The starting design is a nanobody of 113 residues, set against an EF hand family protein from Histomonas meleagridis, possibly a single domain of it. All structures and binding changes here come from a computer model's assessment of each variant, and none is measured.

Target: MGNSESNSNSESVLDGNINPEYLKKLHEQGIKFTSQEIIHLVNKYRELAGTEDLGGDGRIDEEEFITKMKIPNEKIGKIMYKMLDSDGNGTLDFNEFITGLNNFLPEAPIEEKAHLCFRAYDSDGSGTISKEEIRSMVEISLENNQLMSMDDEHLDKLIADVFEEYDKDGTGELTEDEFLELMKKAPNVLDIFEIDVAALISES

Starting nanobody: EVQLVESGGGVVQPGGSLRLSCVASRINYIFREMAWYRQTPGNQRDWLATITFVDRTKYADSVKGRFTVSRDNAKNTVYLQMNSLRPEDTALYYCRDDVFDYWGQGTLVTVSS

Here is the predicted structure of the unmutated complex.
């Protein structure tokens, strides 16, 4: 069983170089960031958490996360923050931070993206996501992907069609399995939860 | 800007088949209701078929049982499979995004004996 608070994290990046063994460990865990991207992300983590200690839990403020990670849409950024901070306490070590960010890459598996997204929306633990939350996700996806908005009549019809198809019990809400099936039908909805690595590397 | 591009038109004998394609660029038409229309010279565009986001389909009486609309979301493509073609099916065929009112430039189908 791995320990997310690895006692070697603070020794893994020194003077702008990454420990090759730590890099290998991250890549074995499925982390897709390059060595240079990881070095930049260490610096971002230190800024966000206010600590040099990569192995200790740092408190990461939601508003600072959105700003320093250069997330342009605040609504999206708040959901991404919840996707990252799965236990809701606002603290992560670097391994948790970079593992969470890995899910915001274009190549991240849709099943994991959908799971994290569902959990972020299911704040009350009901095990369902509401029609209004689905409607909001679709609306944001259209605006971000096409620079357009769908009028309310067409959006209402779309959402009604979706719920008639996927909400088997007619509750007006989707279970996680129903949500995943919808996301497989429309996988680019979850693209709204991607980080812009080039923007992160560009210091300002 | 959104572009819809039809292809697959051509010349075919009566009773033959053709499959038309409509590829969308710069839109996520997965969320959209897509439709096929056709037009003969001097006439209005006639609706033929619609496919909703959840793949429910509807057809004009004139093509029911002969034409099938489908789509492949991974390719951003909508298809019209046309079977048992007749000379009166000769027309310029258009795809349309019914939500945003975008039209393609059309593809010509000629059914000649």
């Amino acid at each position: 069983m791995g320990n997310s608070e690895s006692n070697s994290n603070s020794e893994s990046v020194l003077d702008g170089n990454i420990n090759p063994e730590y890099l290998k460990k991250l890549h074995e865990q499925g982390i897709k960031f390059t060595s240079q991207e990881i070095i930049h992300l260490v610096n971002k983590y230190r800024e966000l958490a206010g600590t040099e200690d990569l192995g200790g839990d740092g408190r990461i403020d939601e508003e600072e996360f959105i700003t320093k990670m250069k997330i342009p849409n605040e609504k999206i950024g708040k959901i991404m923050y919840k996707m990252l901070d799965s236990d809701g306490n606002g603290t992560l070590d670097f391994n948790e931070f970079i593992t969470g960010l890995n899910n915001f890459l274009p190549e991240a598996p849709i099943e994991e993206k959908a799971h994290l997204c569902f959990r972020a929306y299911d704040s009350d633990g009901s095990g369902t996501i509401s029609k209004e939350e689905i409607r909001s996700m679709v609306e944001i996806s259209l605006e971000n992907n096409q620079l357009m908005s769908m009028d309310d009549e067409h959006l209402d019809k779309l959402i009604a069609d979706v719920f008639e198809e996927y909400d088997k019990d007619g509750t007006g809400e989707l279970t996680e399995d129903e949500f995943l099936e919808l996301m497989k039908k429309a996988p680019n909805v979850l693209d709204i939860f991607e980080i812009d690595v080039a923007a992160l590397i560009s210091e300002s | 800007e959104v572009q819809l591009v039809e292809s697959g038109g051509g010349v075919v004998q009566p009773g033959g088949s053709l499959r038309l394609s409509c590829v969308a660029s710069r839109i996520n038409y997965i969320f959209r209701e897509m439709a096929w229309y056709r037009q003969t010279p001097g006439n209005q565009r006639d609706w033929l078929a619609t496919i909703t986001f959840v793949d429910r389909t509807k057809y004009a009486d004139s093509v029911k049982g002969r034409f099938t609309v489908s789509r492949d979301n991974a390719k951003n493509t909508v298809y019209l499979q046309m079977n048992s073609l007749r000379p009166e099916d000769t027309a310029l065929y258009y795809c349309r995004d019914d939500v945003f009112d975008y039209w393609g430039q059309g593809t010509l189908v000629t059914v000649s004996s």

Numbering runs sequentially along each chain, without an antibody numbering scheme. From CDR1, the binder's Phe31 lies among the target's Val138, Leu142, Leu158, Ala186 and Val189. From CDR2, Phe53 meets the target's Leu158, Val162, Leu182, Lys185 and Ala186, while Asp55 and Arg56 form salt bridges nearby. From CDR3, Val99 and Phe100 cover the target's Met148 to Met150 loop and His154. Each mutant is made from, and compared with, the best design so far, called the template.

## Mutant 1: N28G/F31W

According to the structural model, N28G/F31W increases binding to the target. Gly28 gives up the asparagine's hydrogen bonds to the target's Gln146 and Asn188. Trp31 keeps most of the phenylalanine's nonpolar neighbours and adds a hydrogen bond to the target's Ser141, something an indole NH can offer and a phenyl ring cannot. The binder's Arg26 and Ile27 also come into contact. This mutant becomes the template, though the gain cannot yet be assigned to either replacement.

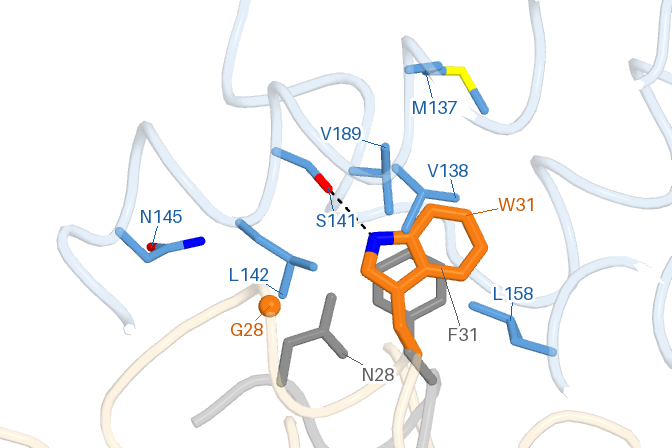
F31W and N28G, with old side chains in gray, new ones in orange, and target residues including Val138, Ser141 and Leu142 in blue. These views use one predicted model apiece and draw its polar contacts as dashes; only those that persist from model to model count as bonds in the text.

## Mutant 2: R26I/F53M/R56E/F100I

R26I/F53M/R56E/F100I pushes predicted binding sharply downward. The model finds no reliable placement, so only the old contacts can guide us. Two aromatic rings leave nonpolar surfaces, and glutamate replaces an arginine that pairs with the target's Asp161 and Glu164. Charge repulsion is a plausible contributor.

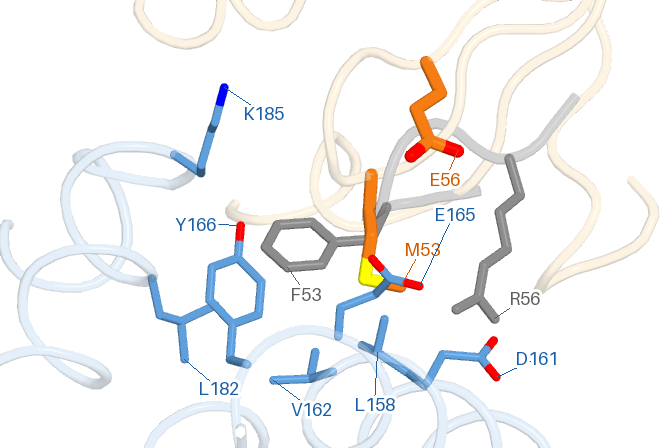
F53M and R56E near the target's Leu158, Asp161, Val162 and Glu165.

## Mutant 3: I27P/G28L/Y29D/T52V

For I27P/G28L/Y29D/T52V, the computed result is a large regression from the template. The binder's position becomes uncertain. Of the original residues, only Ile27 makes firm contact, with the target's Asn188. Proline restricts the backbone and losing glycine removes flexibility, so CDR1 may no longer take a suitable shape.

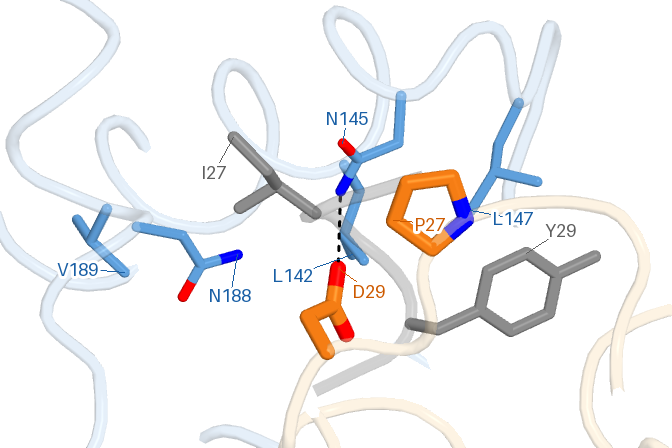
Y29D and I27P near the target's Leu142, Leu147 and Asn188.

## Mutant 4: I27T/R32M/F53E/V99L

The model predicts that I27T/R32M/F53E/V99L greatly decreases binding. No dependable complex emerges. The chemical suspect is Glu53, which would put a charge against the target's Leu158, Val162 and Leu182, where burial is costly. However, the residues touching the target's Asn188, Met150 and His154 change too.

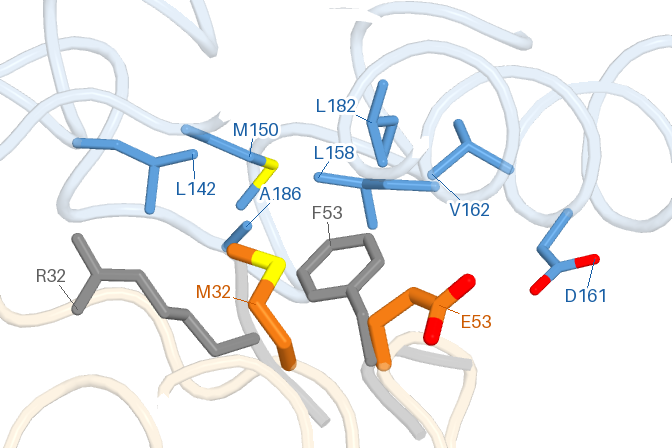
F53E and R32M with the target's Met150, Leu158, Val162 and Leu182.

## Mutant 5: W31F

Basically, W31F pushes expected binding downward. The restored phenylalanine still meets the target's Val138, Leu158 and Val189, and picks up Ala186, but loses Leu142 and the hydrogen bond to Ser141. This single replacement isolates the value of Trp31, which probably suits the pocket through both its size and its hydrogen bond donor.

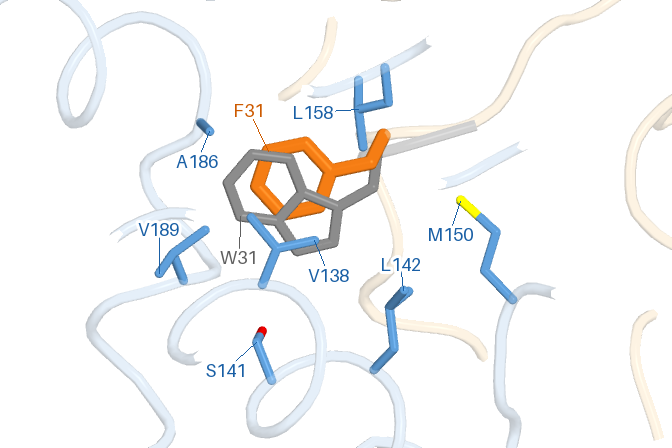
W31F among the target's Val138, Ser141, Leu142 and Leu158.

## Mutant 6: R26K/R32I/R56Y/F100Y

With R26K/R32I/R56Y/F100Y, predicted binding falls far below the template's. The model cannot settle on an arrangement. Tyr56 cannot reproduce the arginine's salt bridges, and the other replacements alter residues lying along the target's Asn145 to Met150 stretch. Any of these could matter.

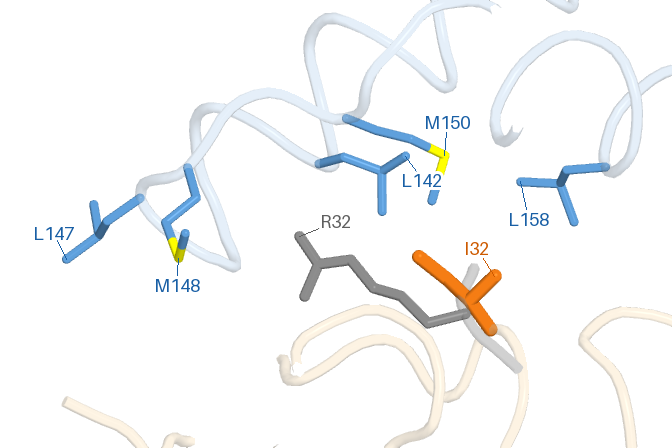
R32I near the target's Leu147, Met148 and Met150.

## Mutant 7: R32G/V54E

According to the model, R32G/V54E decreases binding by a wide margin. There is no trustworthy pose to inspect. Gly32 removes the side chain resting on the target's Met150. Val54 sits against the target's Asp161 and Glu165, so a glutamate there would probably be repelled.

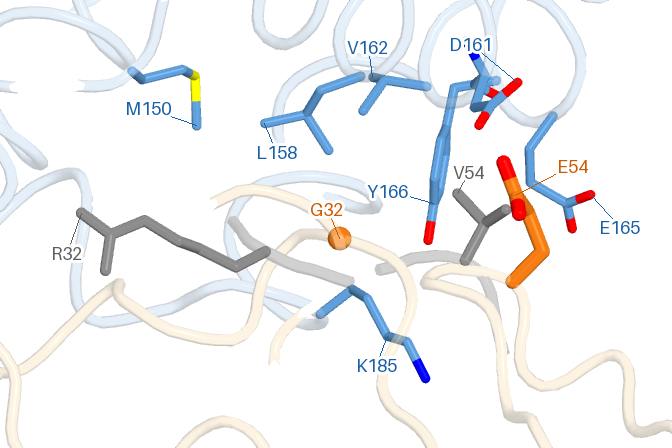
V54E and R32G with the target's Met150, Asp161 and Glu165.

## Mutant 8: R26K/R32V/V54S/D55W

R26K/R32V/V54S/D55W drives computed binding steeply downward. Ser54 hydrogen bonds to the target's Asp161, and Trp55 trades a salt bridge for contact with the target's Leu182, Lys185 and Ala186. Meanwhile Lys26 only grazes the surface, Val32 loses the target's Met150, and the binder's Phe53 slips off Val162 and Leu182. The new contacts apparently cannot repay these losses.

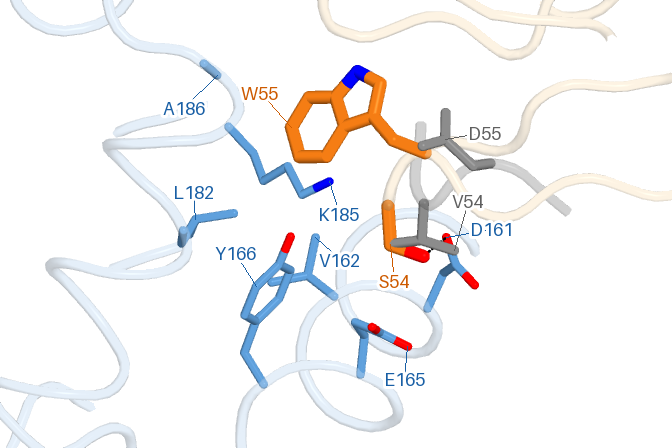
V54S and D55W beside the target's Asp161, Glu165 and Lys185.

## Mutant 9: W31M/F53W

For W31M/F53W, the prediction is a large step back from the template. The binder has no well-defined placement. Both residues remain hydrophobic, but Met31 lacks the ring and the donor for the target's Ser141, while Trp53 may be too bulky for the space by Val162 and Leu182. Shape seems to matter here as well as hydrophobicity.

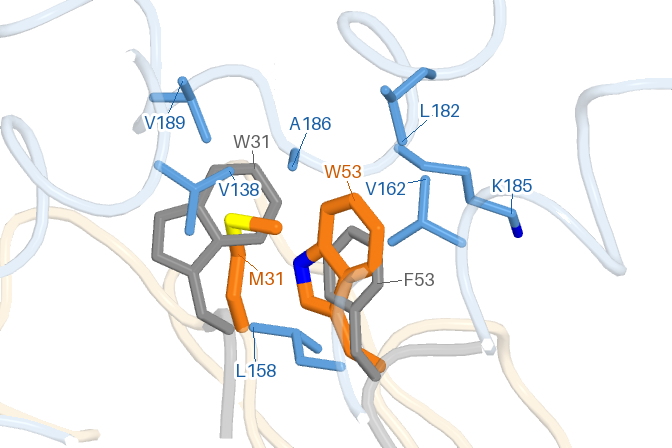
F53W and W31M among the target's Val138, Leu158, Val162 and Leu182.

## Mutant 10: D55G

The structural model finds that D55G leaves binding essentially unaffected. The salt bridge to the target's Lys185 disappears, and glycine supplies nothing in its place. Such pairs often contribute little when water competes for both charges, which may be the case here. The template keeps Asp55.

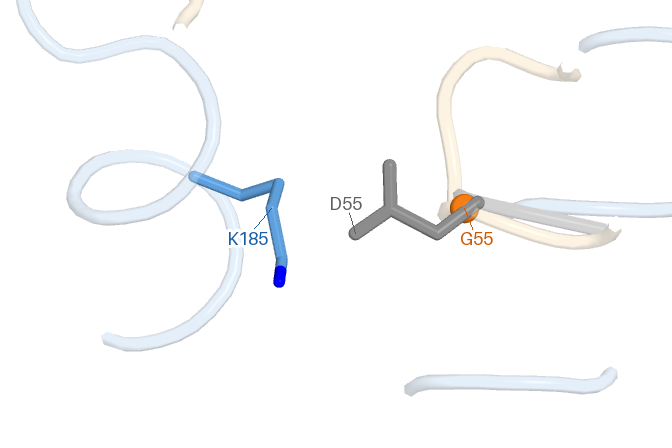
D55G next to the target's Lys185.

## Mutant 11: W31Y/T52D/V54N/D55W

W31Y/T52D/V54N/D55W sends predicted binding far downward. The modelled complex is too uncertain to give contacts. Tyr31 carries its donor in a different place from tryptophan and may miss the target's Ser141, while Asp52 brings a negative charge near the target's Asp161. Neither effect can be separated from the other CDR2 replacements.

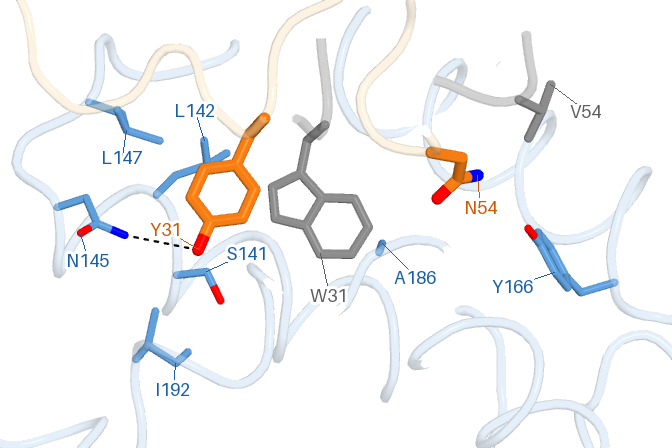
W31Y and V54N with the target's Ser141, Leu142 and Tyr166.

## Mutant 12: T52S

For T52S, the computed result is an improvement on the template. Thr52 only brushes the target's Lys157 and Asp161, and Ser52 makes no consistent contact. Elsewhere, the binder's Glu33 loses its salt bridge to Lys157, and Phe100 leaves the target's Met148. The contacts do not explain the gain. Ser52 is carried into the new template.

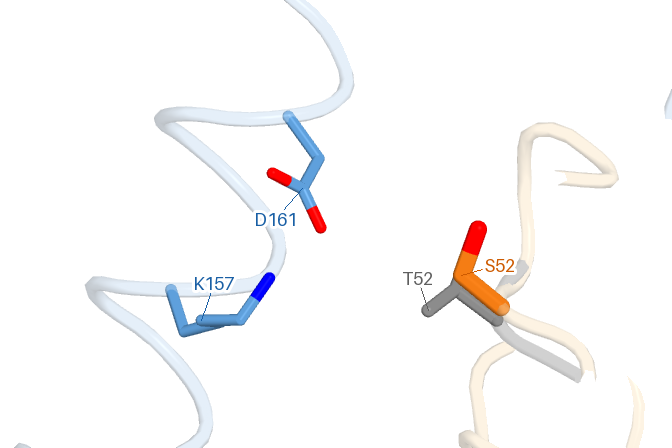
T52S near the target's Lys157 and Asp161.

## Mutant 13: R32P

According to the model, R32P decreases binding to the target. In this template, Arg32 lies along the target's Met148 and Met150 and hydrogen bonds to the Met148 backbone. Proline has neither the reach nor a donor, and makes only glancing contact with the target's Leu158. The binder's Phe100 gains contact with Leu142 and Met148, seemingly too little to compensate.

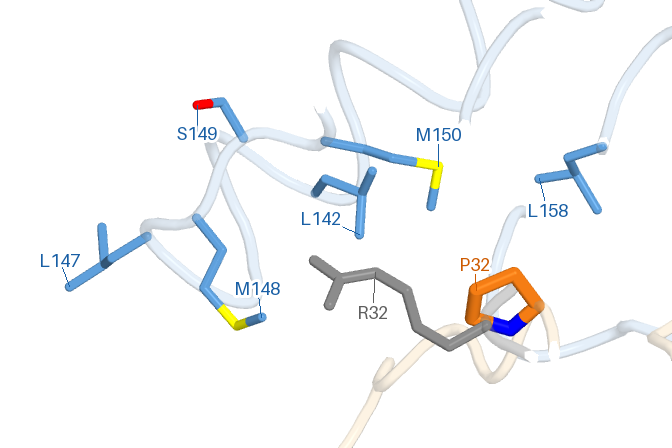
R32P near the target's Met148, Met150 and Leu158.

## Mutant 14: R26L/I27M/R32V/V54Y

R26L/I27M/R32V/V54Y pushes expected binding strongly downward. Leu26 and Val32 forfeit the arginines' hydrogen bonds to the target's Asn145 and Met148, while Met27 keeps contact with Asn188. Tyr54 reaches the target's Tyr166, but the binder's Phe53 loses Lys185 and Ala186, perhaps displaced by its larger neighbour.

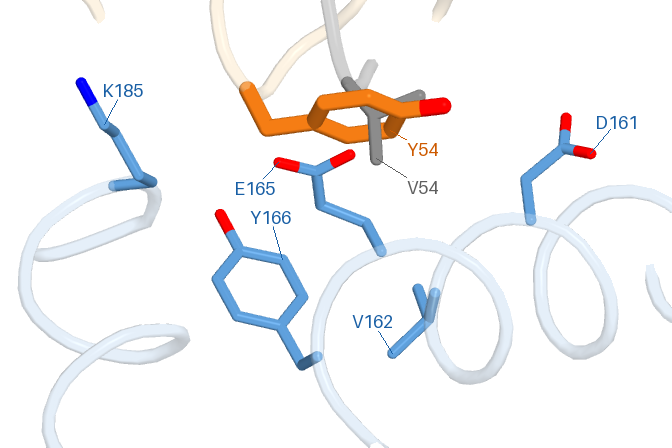
V54Y against the target's Asp161, Glu165 and Tyr166.

## Mutant 15: R26F/Y29F/R32L/D55N

For R26F/Y29F/R32L/D55N, the prediction is a regression from the template. Phe26 rests on the target's Gln146 and Met148 but cannot hydrogen bond to Asn145, and Phe29 loses the tyrosine's contact with Met148. Leu32 and Asn55 keep only faint contacts. Since losing the salt bridge at position 55 is tolerated in mutant 10, the CDR1 replacements are the likelier cause.

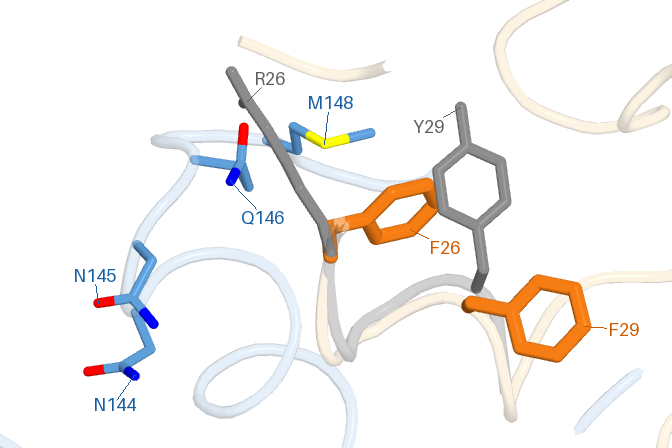
R26F and Y29F near the target's Asn145, Gln146 and Met148.

## Mutant 16: Y29F/R32P/V99Y/F100W

The model predicts that Y29F/R32P/V99Y/F100W increases binding. Val99 touches only the target's His154, whereas Tyr99 also covers Met150 and hydrogen bonds to Asp151. Phe100 merely skims the target's Leu147, whereas Trp100 meets Leu142, Met148 and Met150 and hydrogen bonds to the Ser149 backbone. Phe29 stays on Met148, and Pro32 touches Met150.

R32P alone lowers predicted binding, so the larger CDR3 rings probably drive the gain, perhaps taking over the arginine's hold on this loop. None of the other replacements is tested alone. All four enter the template.

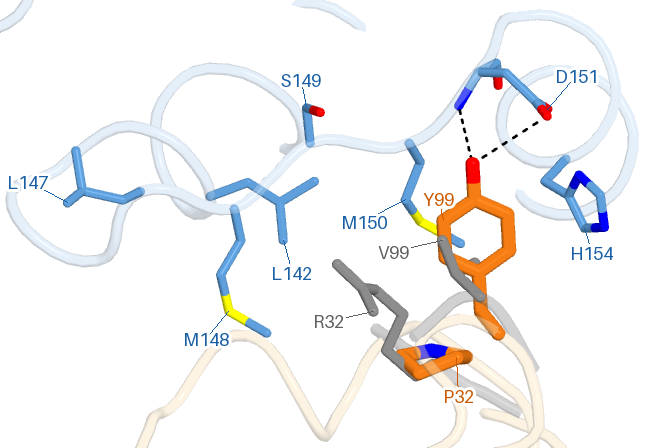
V99Y and R32P with the target's Met148, Met150, Asp151 and His154.

## Mutant 17: F29V

Basically, F29V pushes computed binding downward. Phe29 lies on the target's Met148, but Val29 instead meets Ala186 and Asn188. The binder's Ile27 loses Asn188 and Val189, and Phe53 loses Leu182. The ring may help hold CDR1 in position as well as supplying a contact.

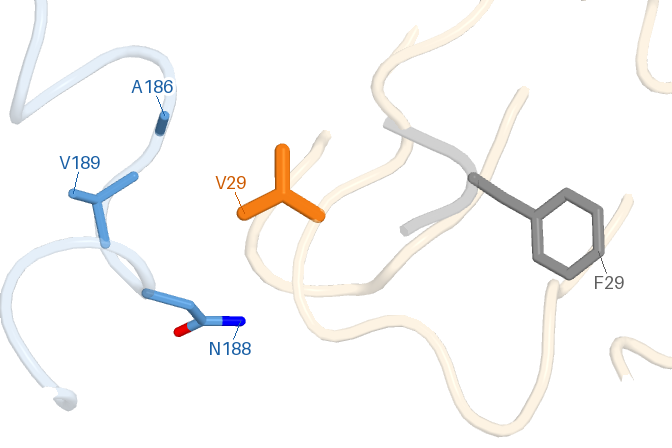
F29V, with the old binder laid onto the new pose, near the target's Ala186, Asn188 and Val189.

## The resulting design

The best design is mutant 16, which carries N28G/Y29F/F31W/R32P/T52S/V99Y/F100W. It is predicted to bind far better than the starting nanobody, and its interface is modelled with confidence.

Final nanobody: EVQLVESGGGVVQPGGSLRLSCVASRIGFIWPEMAWYRQTPGNQRDWLATISFVDRTKYADSVKGRFTVSRDNAKNTVYLQMNSLRPEDTALYYCRDDYWDYWGQGTLVTVSS

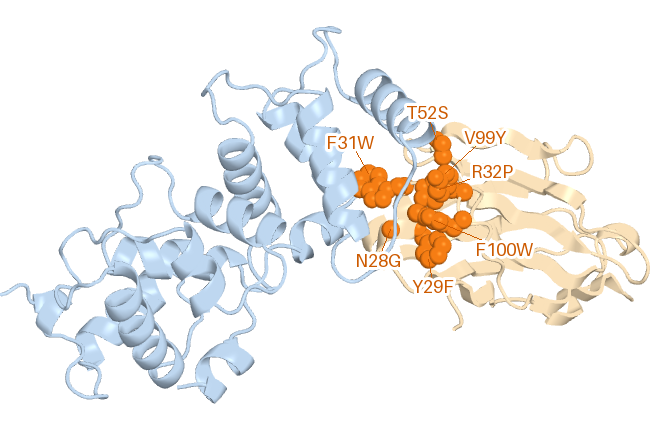
The whole final complex, with the target pale blue, the binder pale orange, and side chains that differ from the start as orange spheres.

## What this target wants

The predictions favor aromatic side chains on the target's hydrophobic surfaces, especially rings that also donate a hydrogen bond. The clearest case is the binder's Trp31, in the helical pocket of Val138, Leu142, Leu158 and Val189, with Ser141 as its polar partner. Phe53 covers the adjoining patch around the target's Val162 and Leu182; every mutant replacing it fares much worse, though all carry other changes. The target's Met148 to Asp151 loop appears to suit Tyr99 and Trp100, with Phe29 preferred over valine alongside.

At the edges, the predictions favor serine over threonine at binder position 52 and are consistent with keeping Arg26 by the target's loop, a compact Val54, and a positive Arg56 facing the target's Asp161 and Glu164. Asp55's salt bridge appears dispensable. They argue against smaller side chains at position 31, against removing Arg32 unless other residues grip the target's loop, and, less directly, against negative charge at positions 53, 54 and 56, which face a hydrophobic patch and an acidic helix.